# Side-chain changes in a nanobody designed against nuclear transport factor 2

The target is fungal nuclear transport factor 2.

Target sequence: MDPNSAAAQVAQQFSDFYYQSFDNNRTALNNLYRPTSVMTFETGKFTGAEIIEKLSTLPFNKVQHKITTVDAHIIDPATQTLLVMVTGQLLVDDEQNPQYFAQSFVLVKEETSGSYYISHDLFRLNYS

Starting nanobody, numbered sequentially along the chain: EVQLVESGGGLVQAGGSLRLSCVASGITFQFVKIAWYRQPPGNERDWVATILLSDIDYADSVKGRFTVSRDNAKNTLYLQMNSLEPEDTATYYCWDEYNKIWGQGTLVTVSS

Backbone model:
Amino acid sequence: MDPNSAAAQVAQQFSDFYYQSFDNNRTALNNLYRPTSVMTFETGKFTGAEIIEKLSTLPFNKVQHKITTVDAHIIDPATQTLLVMVTGQLLVDDEQNPQYFAQSFVLVKEETSGSYYISHDLFRLNYS
Amino acid sequence: EVQLVESGGGLVQAGGSLRLSCVASGITFQFVKIAWYRQPPGNERDWVATILLSDIDYADSVKGRFTVSRDNAKNTLYLQMNSLEPEDTATYYCWDEYNKIWGQGTLVTVSS
């Protein structure tokens, strides 16, 4: 399989898993972050355990993400590190108008476990 | 192309043990829900176990005897079957719930 096609498959499966978990079982996402992980969430910056705390305290009862695009770049083929860019829409609680978002991830594959983790996470709502 | 291939089936005496493997291509097991099912002769497929990340669920009939594990580096799912009974005789299948794809199956026969 072409490395770019393989990266695109990983990115798509990751993105679908991420937002399905975010919307339905958000604590499952805790396993994807490490003490060294860095997150920008809007204007806030969080590291390690702060990321878990941020995700657990978001001010809504329900959310629904709809992915529009997923793109992937191979940052480092030796370590299988991927840059993932997601664009889409989300609905918070019973709101009628979706909000647009963009989110970028850097996925790093751990050598010992073969599992991916999120080393970087940048999330923005798109205002216009 | 998405594929699942099971292996490790065979003939084993009651009380014995066997380990099945399910190797994947085009599927990242870390991010998709994968299950083991089994089909006894002349019967429908029965759910055995499901894994997503570290969450593993087992059917009551196999709890305590079967263990699911995953090697993400080899993209392989395992089913360790202990204390086998003749009622465990079946063709065992991997199921990828994300892509809706079955493996071809591997036959396990437990003799008394």
């Amino acid at each position: 399989m072409d490395p770019n096609s393989a990266a695109a498959q990983v990115a798509q499966q990751f993105s679908d898993f991420y937002y399905q978990s975010f919307d339905n079982n958000r604590t499952a996402l805790n396993n994807l972050y490490r003490p060294t992980s860095v997150m920008t969430f809007e204007t806030g910056k969080f590291t390690g355990a702060e990321i878990i705390e941020k995700l657990s305290t978001l001010p809504f009862n329900k959310v629904q993400h709809k992915i529009t695009t997923v793109d992937a770049h191979i940052i480092d083929p030796a370590t299988q590190t991927l840059l993932v860019m997601v664009t889409g829409q989300l609905l918070v609680d019973d709101e009628q108008n979706p909000q647009y978002f963009a989110q970028s991830f850097v996925l790093v594959k751990e050598e010992t476990s073969g599992s991916y983790y999120i080393s970087h996470d940048l999330f923005r709502l798109n205002y216009s | 192309e998405v594929q699942l291939v099971e292996s490790g089936g065979g003939l084993v005496q009651a009380g014995g043990s066997l380990r099945l493997s399910c190797v994947a291509s085009g599927i990242t097991f870390q991010f998709v829900k994968i299950a083991w099912y089994r089909q006894p002769p002349g019967n429908e497929r029965d759910w055995v176990a499901t894994i997503l990340l570290s969450d593993i669920d087992y059917a009551d009939s196999v709890k305590g005897r079967f263990t699911v594990s995953r090697d993400n580096a080899k993209n392989t799912l395992y089913l360790q079957m202990n204390s086998l009974e003749p009622e465990d005789t079946a063709t065992y299948y991997c199921w990828d719930e994300y892509n809706k794809i079955w493996g071809q199956g591997t036959l396990v026969t437990v003799s008394s």

All structures and shifts in binding are computational predictions, unconfirmed by measurement.

## Trial 1: V32N + Y98L

Binder V32 in CDR1 and Y98 in CDR3 both rest against target Q13, and Y98 also contacts and hydrogen-bonds to target D16. When V32N + Y98L is applied, binding is predicted to weaken sharply. No reliable pose emerges, so neither change can be singled out. The starting design remains the running best.

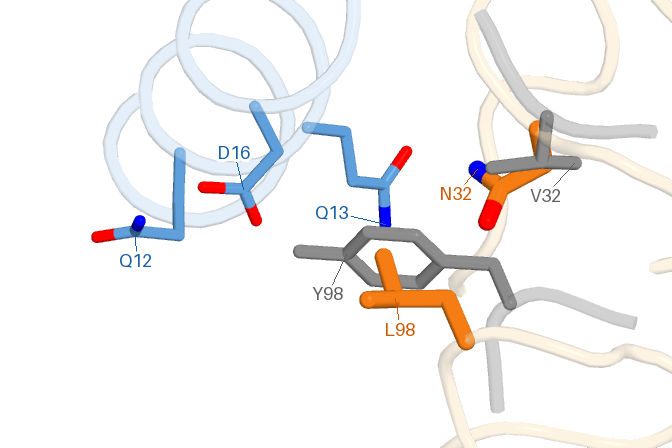
V32N and Y98L near target Q12, Q13 and D16, with old side chains gray, new ones orange and target residues blue. The close-ups each come from a single predicted structure, whose polar contacts are dashed; the text goes by what most predictions agree on, which may be fewer bonds.

## Trial 2: F31L + L53I + Y98R

Binder F31 in CDR1 sits among target Q13, F14, F17 and Y116. Binder L53 in CDR2 touches target F17 and A28, while binder Y98 bonds to target D16. In this variant, predicted recognition is far poorer. The nanobody cannot be placed with confidence, possibly because leucine fills the aromatic site less fully than phenylalanine.

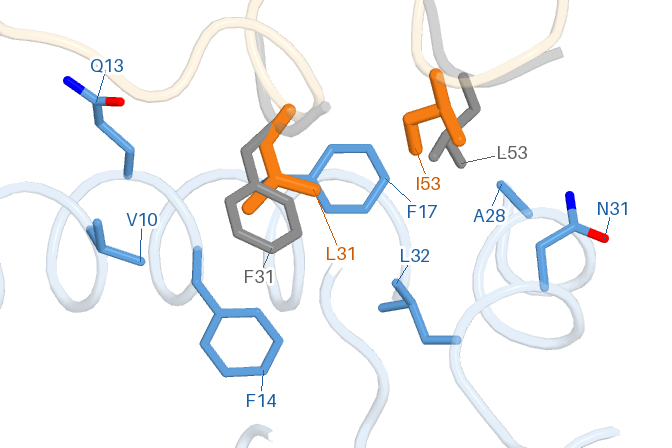
F31L and L53I overlaid on the earlier pose, near target Q13, F14, F17 and A28.

## Trial 3: G26W + I27F

In CDR1, G26 makes a backbone hydrogen bond to target Q13, which binder I27 only grazes. The variant shows poorer predicted binding. Both new rings merely brush the target, and binder positions 26 and 28 lose their hydrogen bonds to target Q13. The added bulk probably displaces the loop.

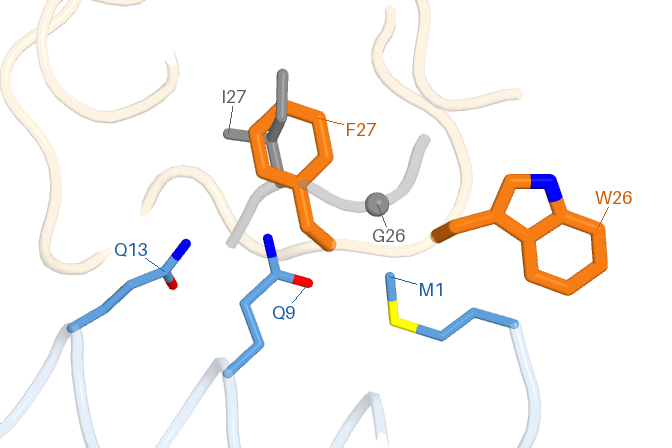
G26W and I27F near target M1, Q9 and Q13, with the old binder overlaid on the new pose.

## Trial 4: Q30L + Y98D

Binder Q30 in CDR1 lies against target S115 and Y116 and hydrogen-bonds to the latter's backbone; binder Y98 contacts target Q13 and D16. With both changes applied, binding is expected to fall steeply. No dependable pose results. Leucine cannot supply the glutamine's side-chain hydrogen bond, a plausible cost that is not separable here from the loss of tyrosine.

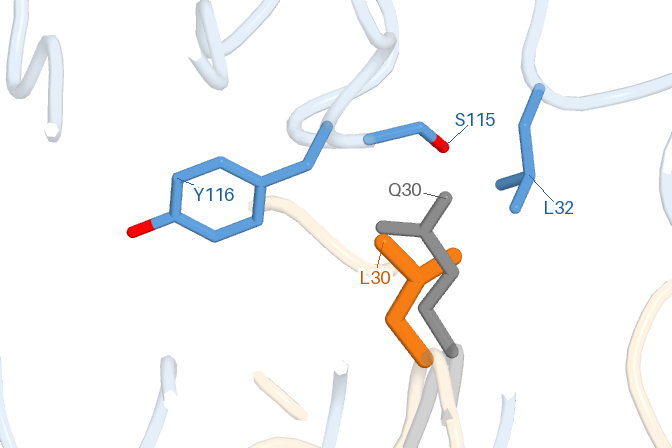
Q30L overlaid on the earlier pose, near target L32, S115 and Y116.

## Trial 5: T28V + N99H

Binder T28 in CDR1 hydrogen-bonds to target Q13 through both backbone and side chain, while binder N99 in CDR3 scarcely reaches that residue. Predicted recognition is better in this variant, which becomes the running best. V28 keeps the backbone bond and settles against target V10 and Q13, whereas binder H99 stays peripheral. Nonpolar packing may be worth more than the lost hydroxyl, although the changes are not tested separately.

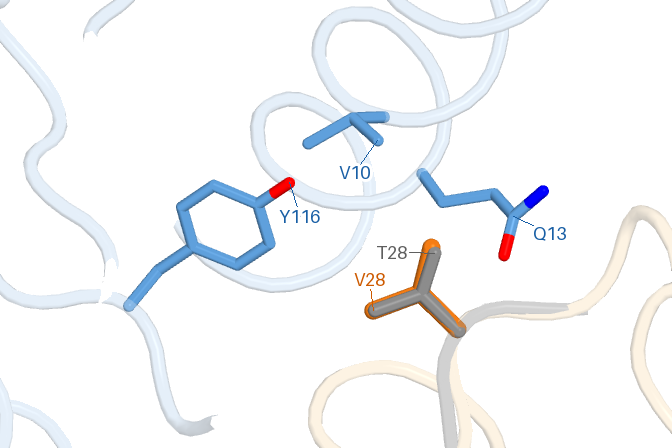
T28V beside target V10, Q13 and Y116.

## Trial 6: V32Y + L53F

Binder V32 contacts target Q13, and binder L53 contacts target F17. The variant shows weaker modelled binding. Both contacts survive, and F53 also reaches target N31 and L32. However, binder V28, F31 and L52 lose packing against target Q13, Y116 and F17, respectively, suggesting that the larger rings unseat their neighbours.

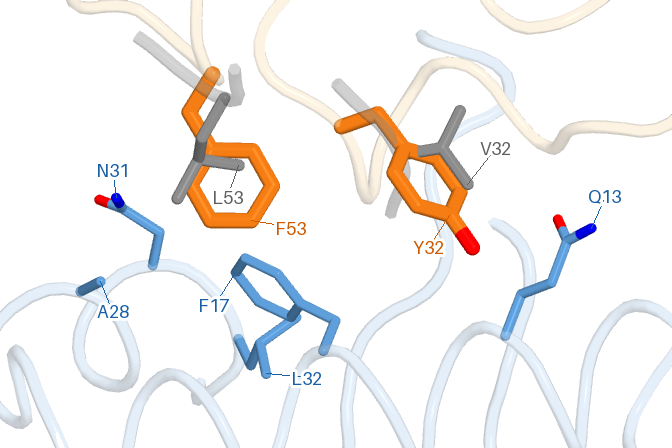
V32Y and L53F with target Q13, F17, N31 and L32.

## Trial 7: F29V + Y98R

Binder F29 in CDR1 has no persistent target contact, while Y98 lies against target Q13 and D16. When F29V + Y98R is applied, binding is predicted to weaken. R98 forms a salt bridge with target D16, and binder V29 remains uninvolved. Binder V28 loses its packing with target V10 and Q13, as does framework N72 with target G114, and these losses may outweigh the charge pair.

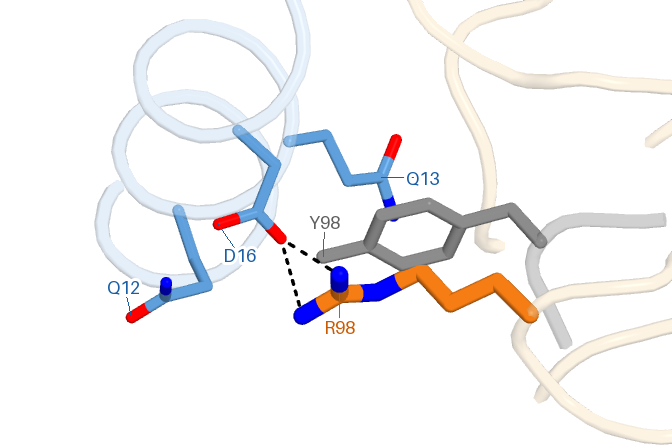
Y98R beside target Q12, Q13 and D16.

## Trial 8: G26T + F31D

Binder G26 bonds through its backbone to target Q13, and binder F31 occupies the aromatic site. In this variant, computed recognition is much poorer. No credible pose is found. Burying a carboxylate among target F14, F17 and Y116 is probably costly, though G26T may contribute.

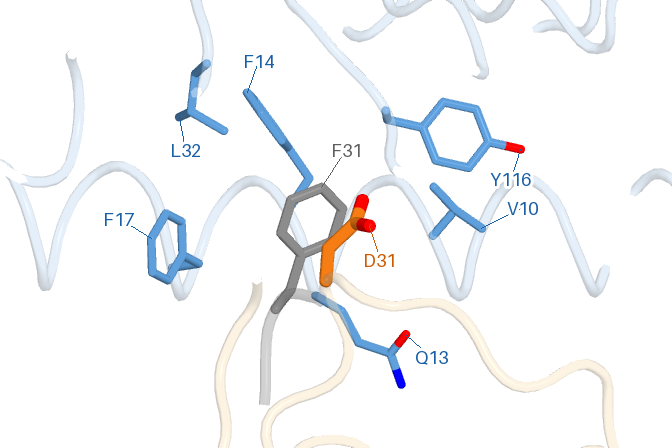
F31D among target Q13, F14, F17 and Y116.

## Trial 9: Q30L + L53H

Binder Q30 bonds to the backbone of target Y116, and binder L53 leans on target F17. The variant shows far poorer predicted binding. Its placement is uncertain, as in trial 4. The shared Q30L suggests that position 30 needs a hydrogen-bonding side chain, although neither trial isolates it.

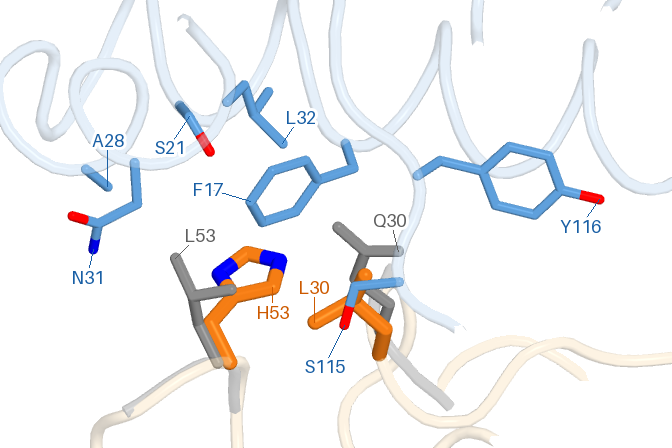
Q30L and L53H overlaid on the earlier pose, near target F17, S115 and Y116.

## Trial 10: F31R + D55Y

Binder F31 nestles among the target's aromatic rings, while binder D55 in CDR2 just brushes target N25. With these changes, binding is expected to weaken greatly. The model yields no trustworthy pose. Arginine, like aspartate, probably suits the nonpolar surroundings of position 31 poorly; the part played by D55Y is unknown.

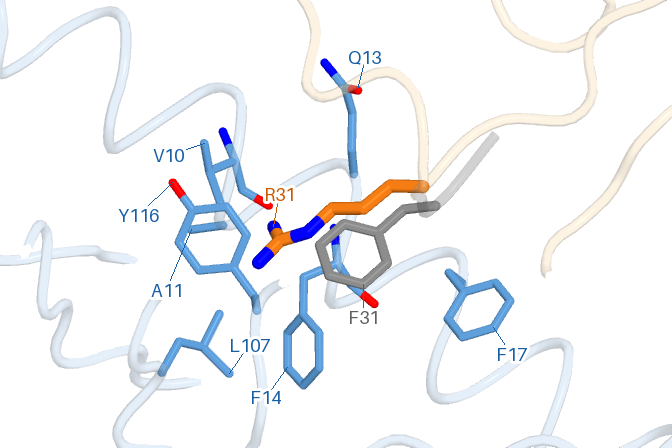
F31R overlaid on the earlier pose, near target F14, F17, L107 and Y116.

## Trial 11: Q30D + L53G

Binder Q30 contacts target S115 and Y116, and binder L53 touches target F17. Predicted recognition is about the same in this variant, and the running best is retained. D30 keeps the bond to the target Y116 backbone and adds one to target S115. Binder G53 loses steady contact, but neighbouring S54 gains a hydrogen bond to target N31. The polar gains may offset the lost packing.

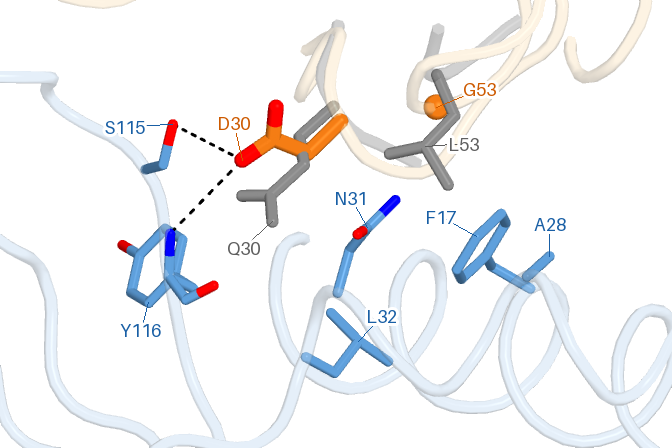
Q30D and L53G with target F17, N31, S115 and Y116.

## Trial 12: G26E + F29V + Y98R

Binder G26 offers only a backbone bond to target Q13. Binder F29 makes no lasting contact, and Y98 meets target Q13 and D16. The variant shows better predicted binding and becomes the running best.

E26 keeps the backbone bond, lies along target M1 and Q9, and hydrogen-bonds to the latter. Binder R98 contacts target Q13 and forms a salt bridge with target D16. Because the other two changes were unfavorable in trial 7 on the same background, the gain traces to G26E, whose long polar side chain likely extends the interface along the target helix.

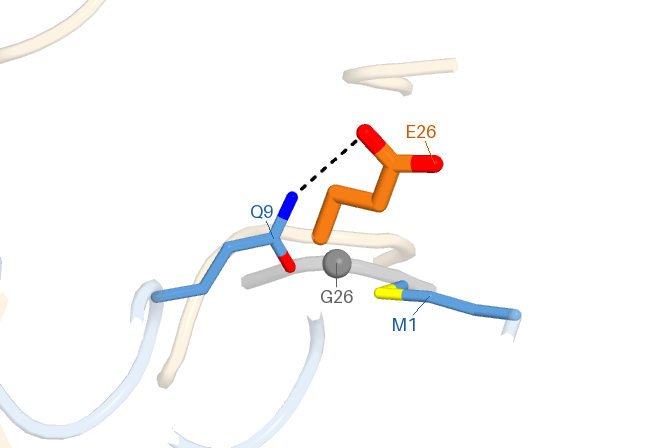
G26E beside target M1 and Q9.

## Trial 13: L53G + R98D

Binder L53 rests on target F17 and A28, while binder R98 touches target Q13 and pairs with target D16. When L53G + R98D is applied, binding is predicted to strengthen, making this the running best. G53 only skims target F17, and binder D98 has no stable contact. Elsewhere, binder D55 gains a hydrogen bond to target N25, and binder H99 closes onto target Q13. Smaller side chains may let these neighbours approach, since the new residues' own contacts do not explain the gain.

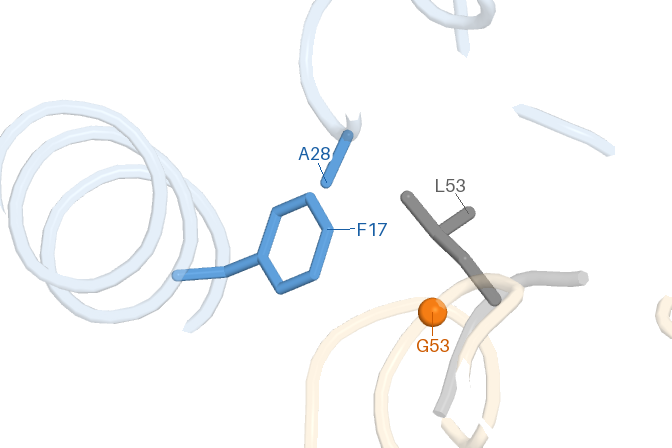
L53G beside target F17 and A28.

## Trial 14: I27L + V28I + G53S

Binder I27 and G53 lightly touch target Q13 and F17, respectively, and binder V28 sits against target V10 and Q13. In this variant, modelled recognition is poorer. L27 and I28 reproduce the earlier contacts, and S53 rests on target F17. Yet binder E26 loses its hydrogen bond to target Q9, and binder V32 and H99 lose packing with target Q13. Even conservative changes may therefore shift closely fitted loops.

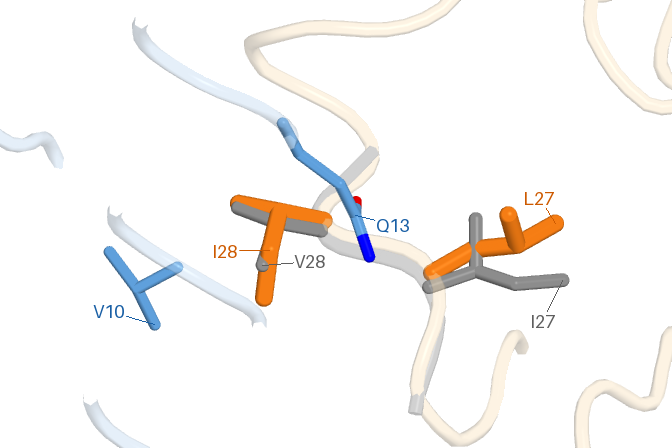
I27L and V28I beside target V10 and Q13.

## Trial 15: F31Y + L52D

Binder F31 fills the aromatic site and shares target F17 with binder L52 in CDR2. The variant shows much weaker predicted binding. No pose is well supported. Both changes bring polar groups to a nonpolar patch, so either the hydroxyl or the carboxylate could be responsible.

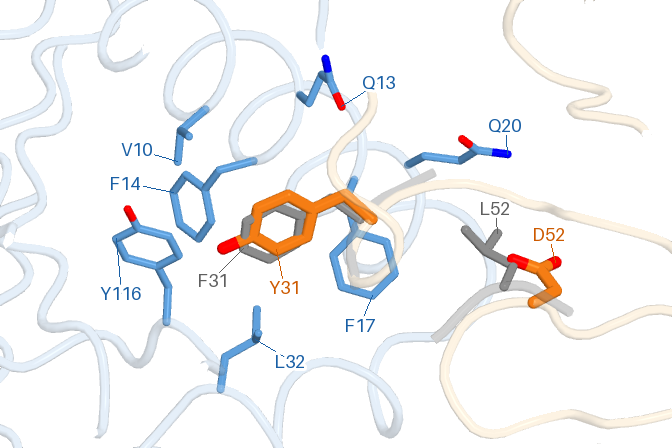
F31Y and L52D near target F14, F17, Q20 and Y116.

## Trial 16: E26S + V28F

The side chain of binder E26 engages target M1 and Q9, and binder V28 contacts target V10 and Q13. With both replaced, binding is expected to weaken. F28 keeps the valine's contacts and adds target Q9, but binder S26 retains only the backbone bond to target Q13. Serine is probably too short to replace glutamate, and the larger ring does not appear to compensate.

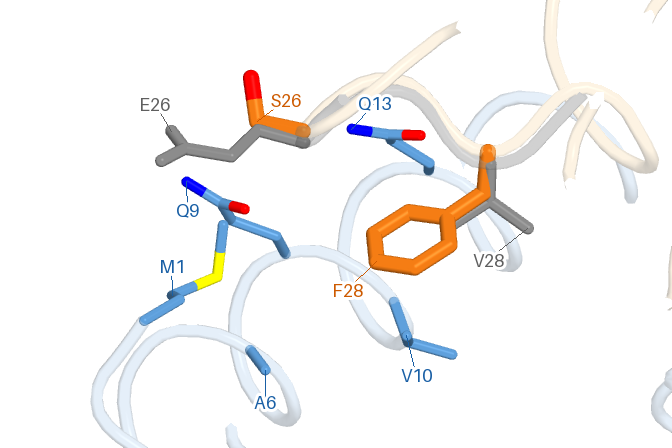
E26S and V28F with target M1, Q9, V10 and Q13.

## Trial 17: E26H + Q30H + F31K

Binder E26 contacts target M1, Q9 and Q13, binder Q30 meets target S115 and Y116, and binder F31 holds the aromatic site. In this variant, predicted recognition is far poorer. The nanobody adopts a different pose in which none of the new residues keeps steady contact, probably because several CDR1 anchors disappear together.

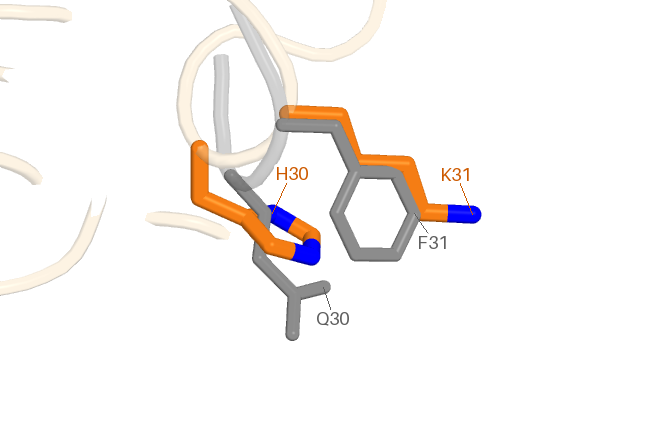
Q30H and F31K with the old binder overlaid on the new pose and no target residue near enough to draw.

## The resulting design

The best design overall comes from trial 13 and carries G26E + T28V + F29V + L53G + Y98D + N99H. It is predicted to bind far better than the start, through a confidently modelled interface.

Final sequence: EVQLVESGGGLVQAGGSLRLSCVASEIVVQFVKIAWYRQPPGNERDWVATILGSDIDYADSVKGRFTVSRDNAKNTLYLQMNSLEPEDTATYYCWDEDHKIWGQGTLVTVSS

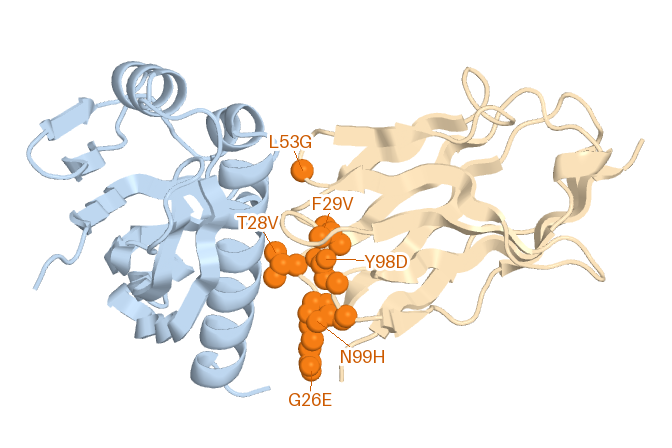
The whole final complex, with the target pale blue, the binder pale orange and side chains that differ from the start as orange spheres.

## What the target wants from a binder

The predictions favor an interface led by CDR1. Binder F31 sits among target F14, F17 and Y116, with nonpolar binder L52 also covering F17. Position 26 favors glutamate, which reaches target M1 and Q9. Compact valines suit binder positions 28 and 32, and the backbone at 26 and 28 bonds to target Q13. Binder position 30 favors a polar side chain, glutamine or aspartate, that bonds to the target Y116 backbone.

At the edges, glycine at binder position 53 together with aspartate at 98 is favored over leucine and arginine, so a salt bridge to target D16 appears dispensable. Binder S54, D55, N72 and A73 hydrogen-bond to target N31, N25, S115 and S113, respectively, and binder H99 rests on target Q13.

The predictions disfavor every tested variant that replaces binder F31, puts leucine at 30, or adds aromatic bulk at 26–28, 32 or 53, although these changes always come in combination. A new contact tends to help only when the CDR1 anchors stay in place.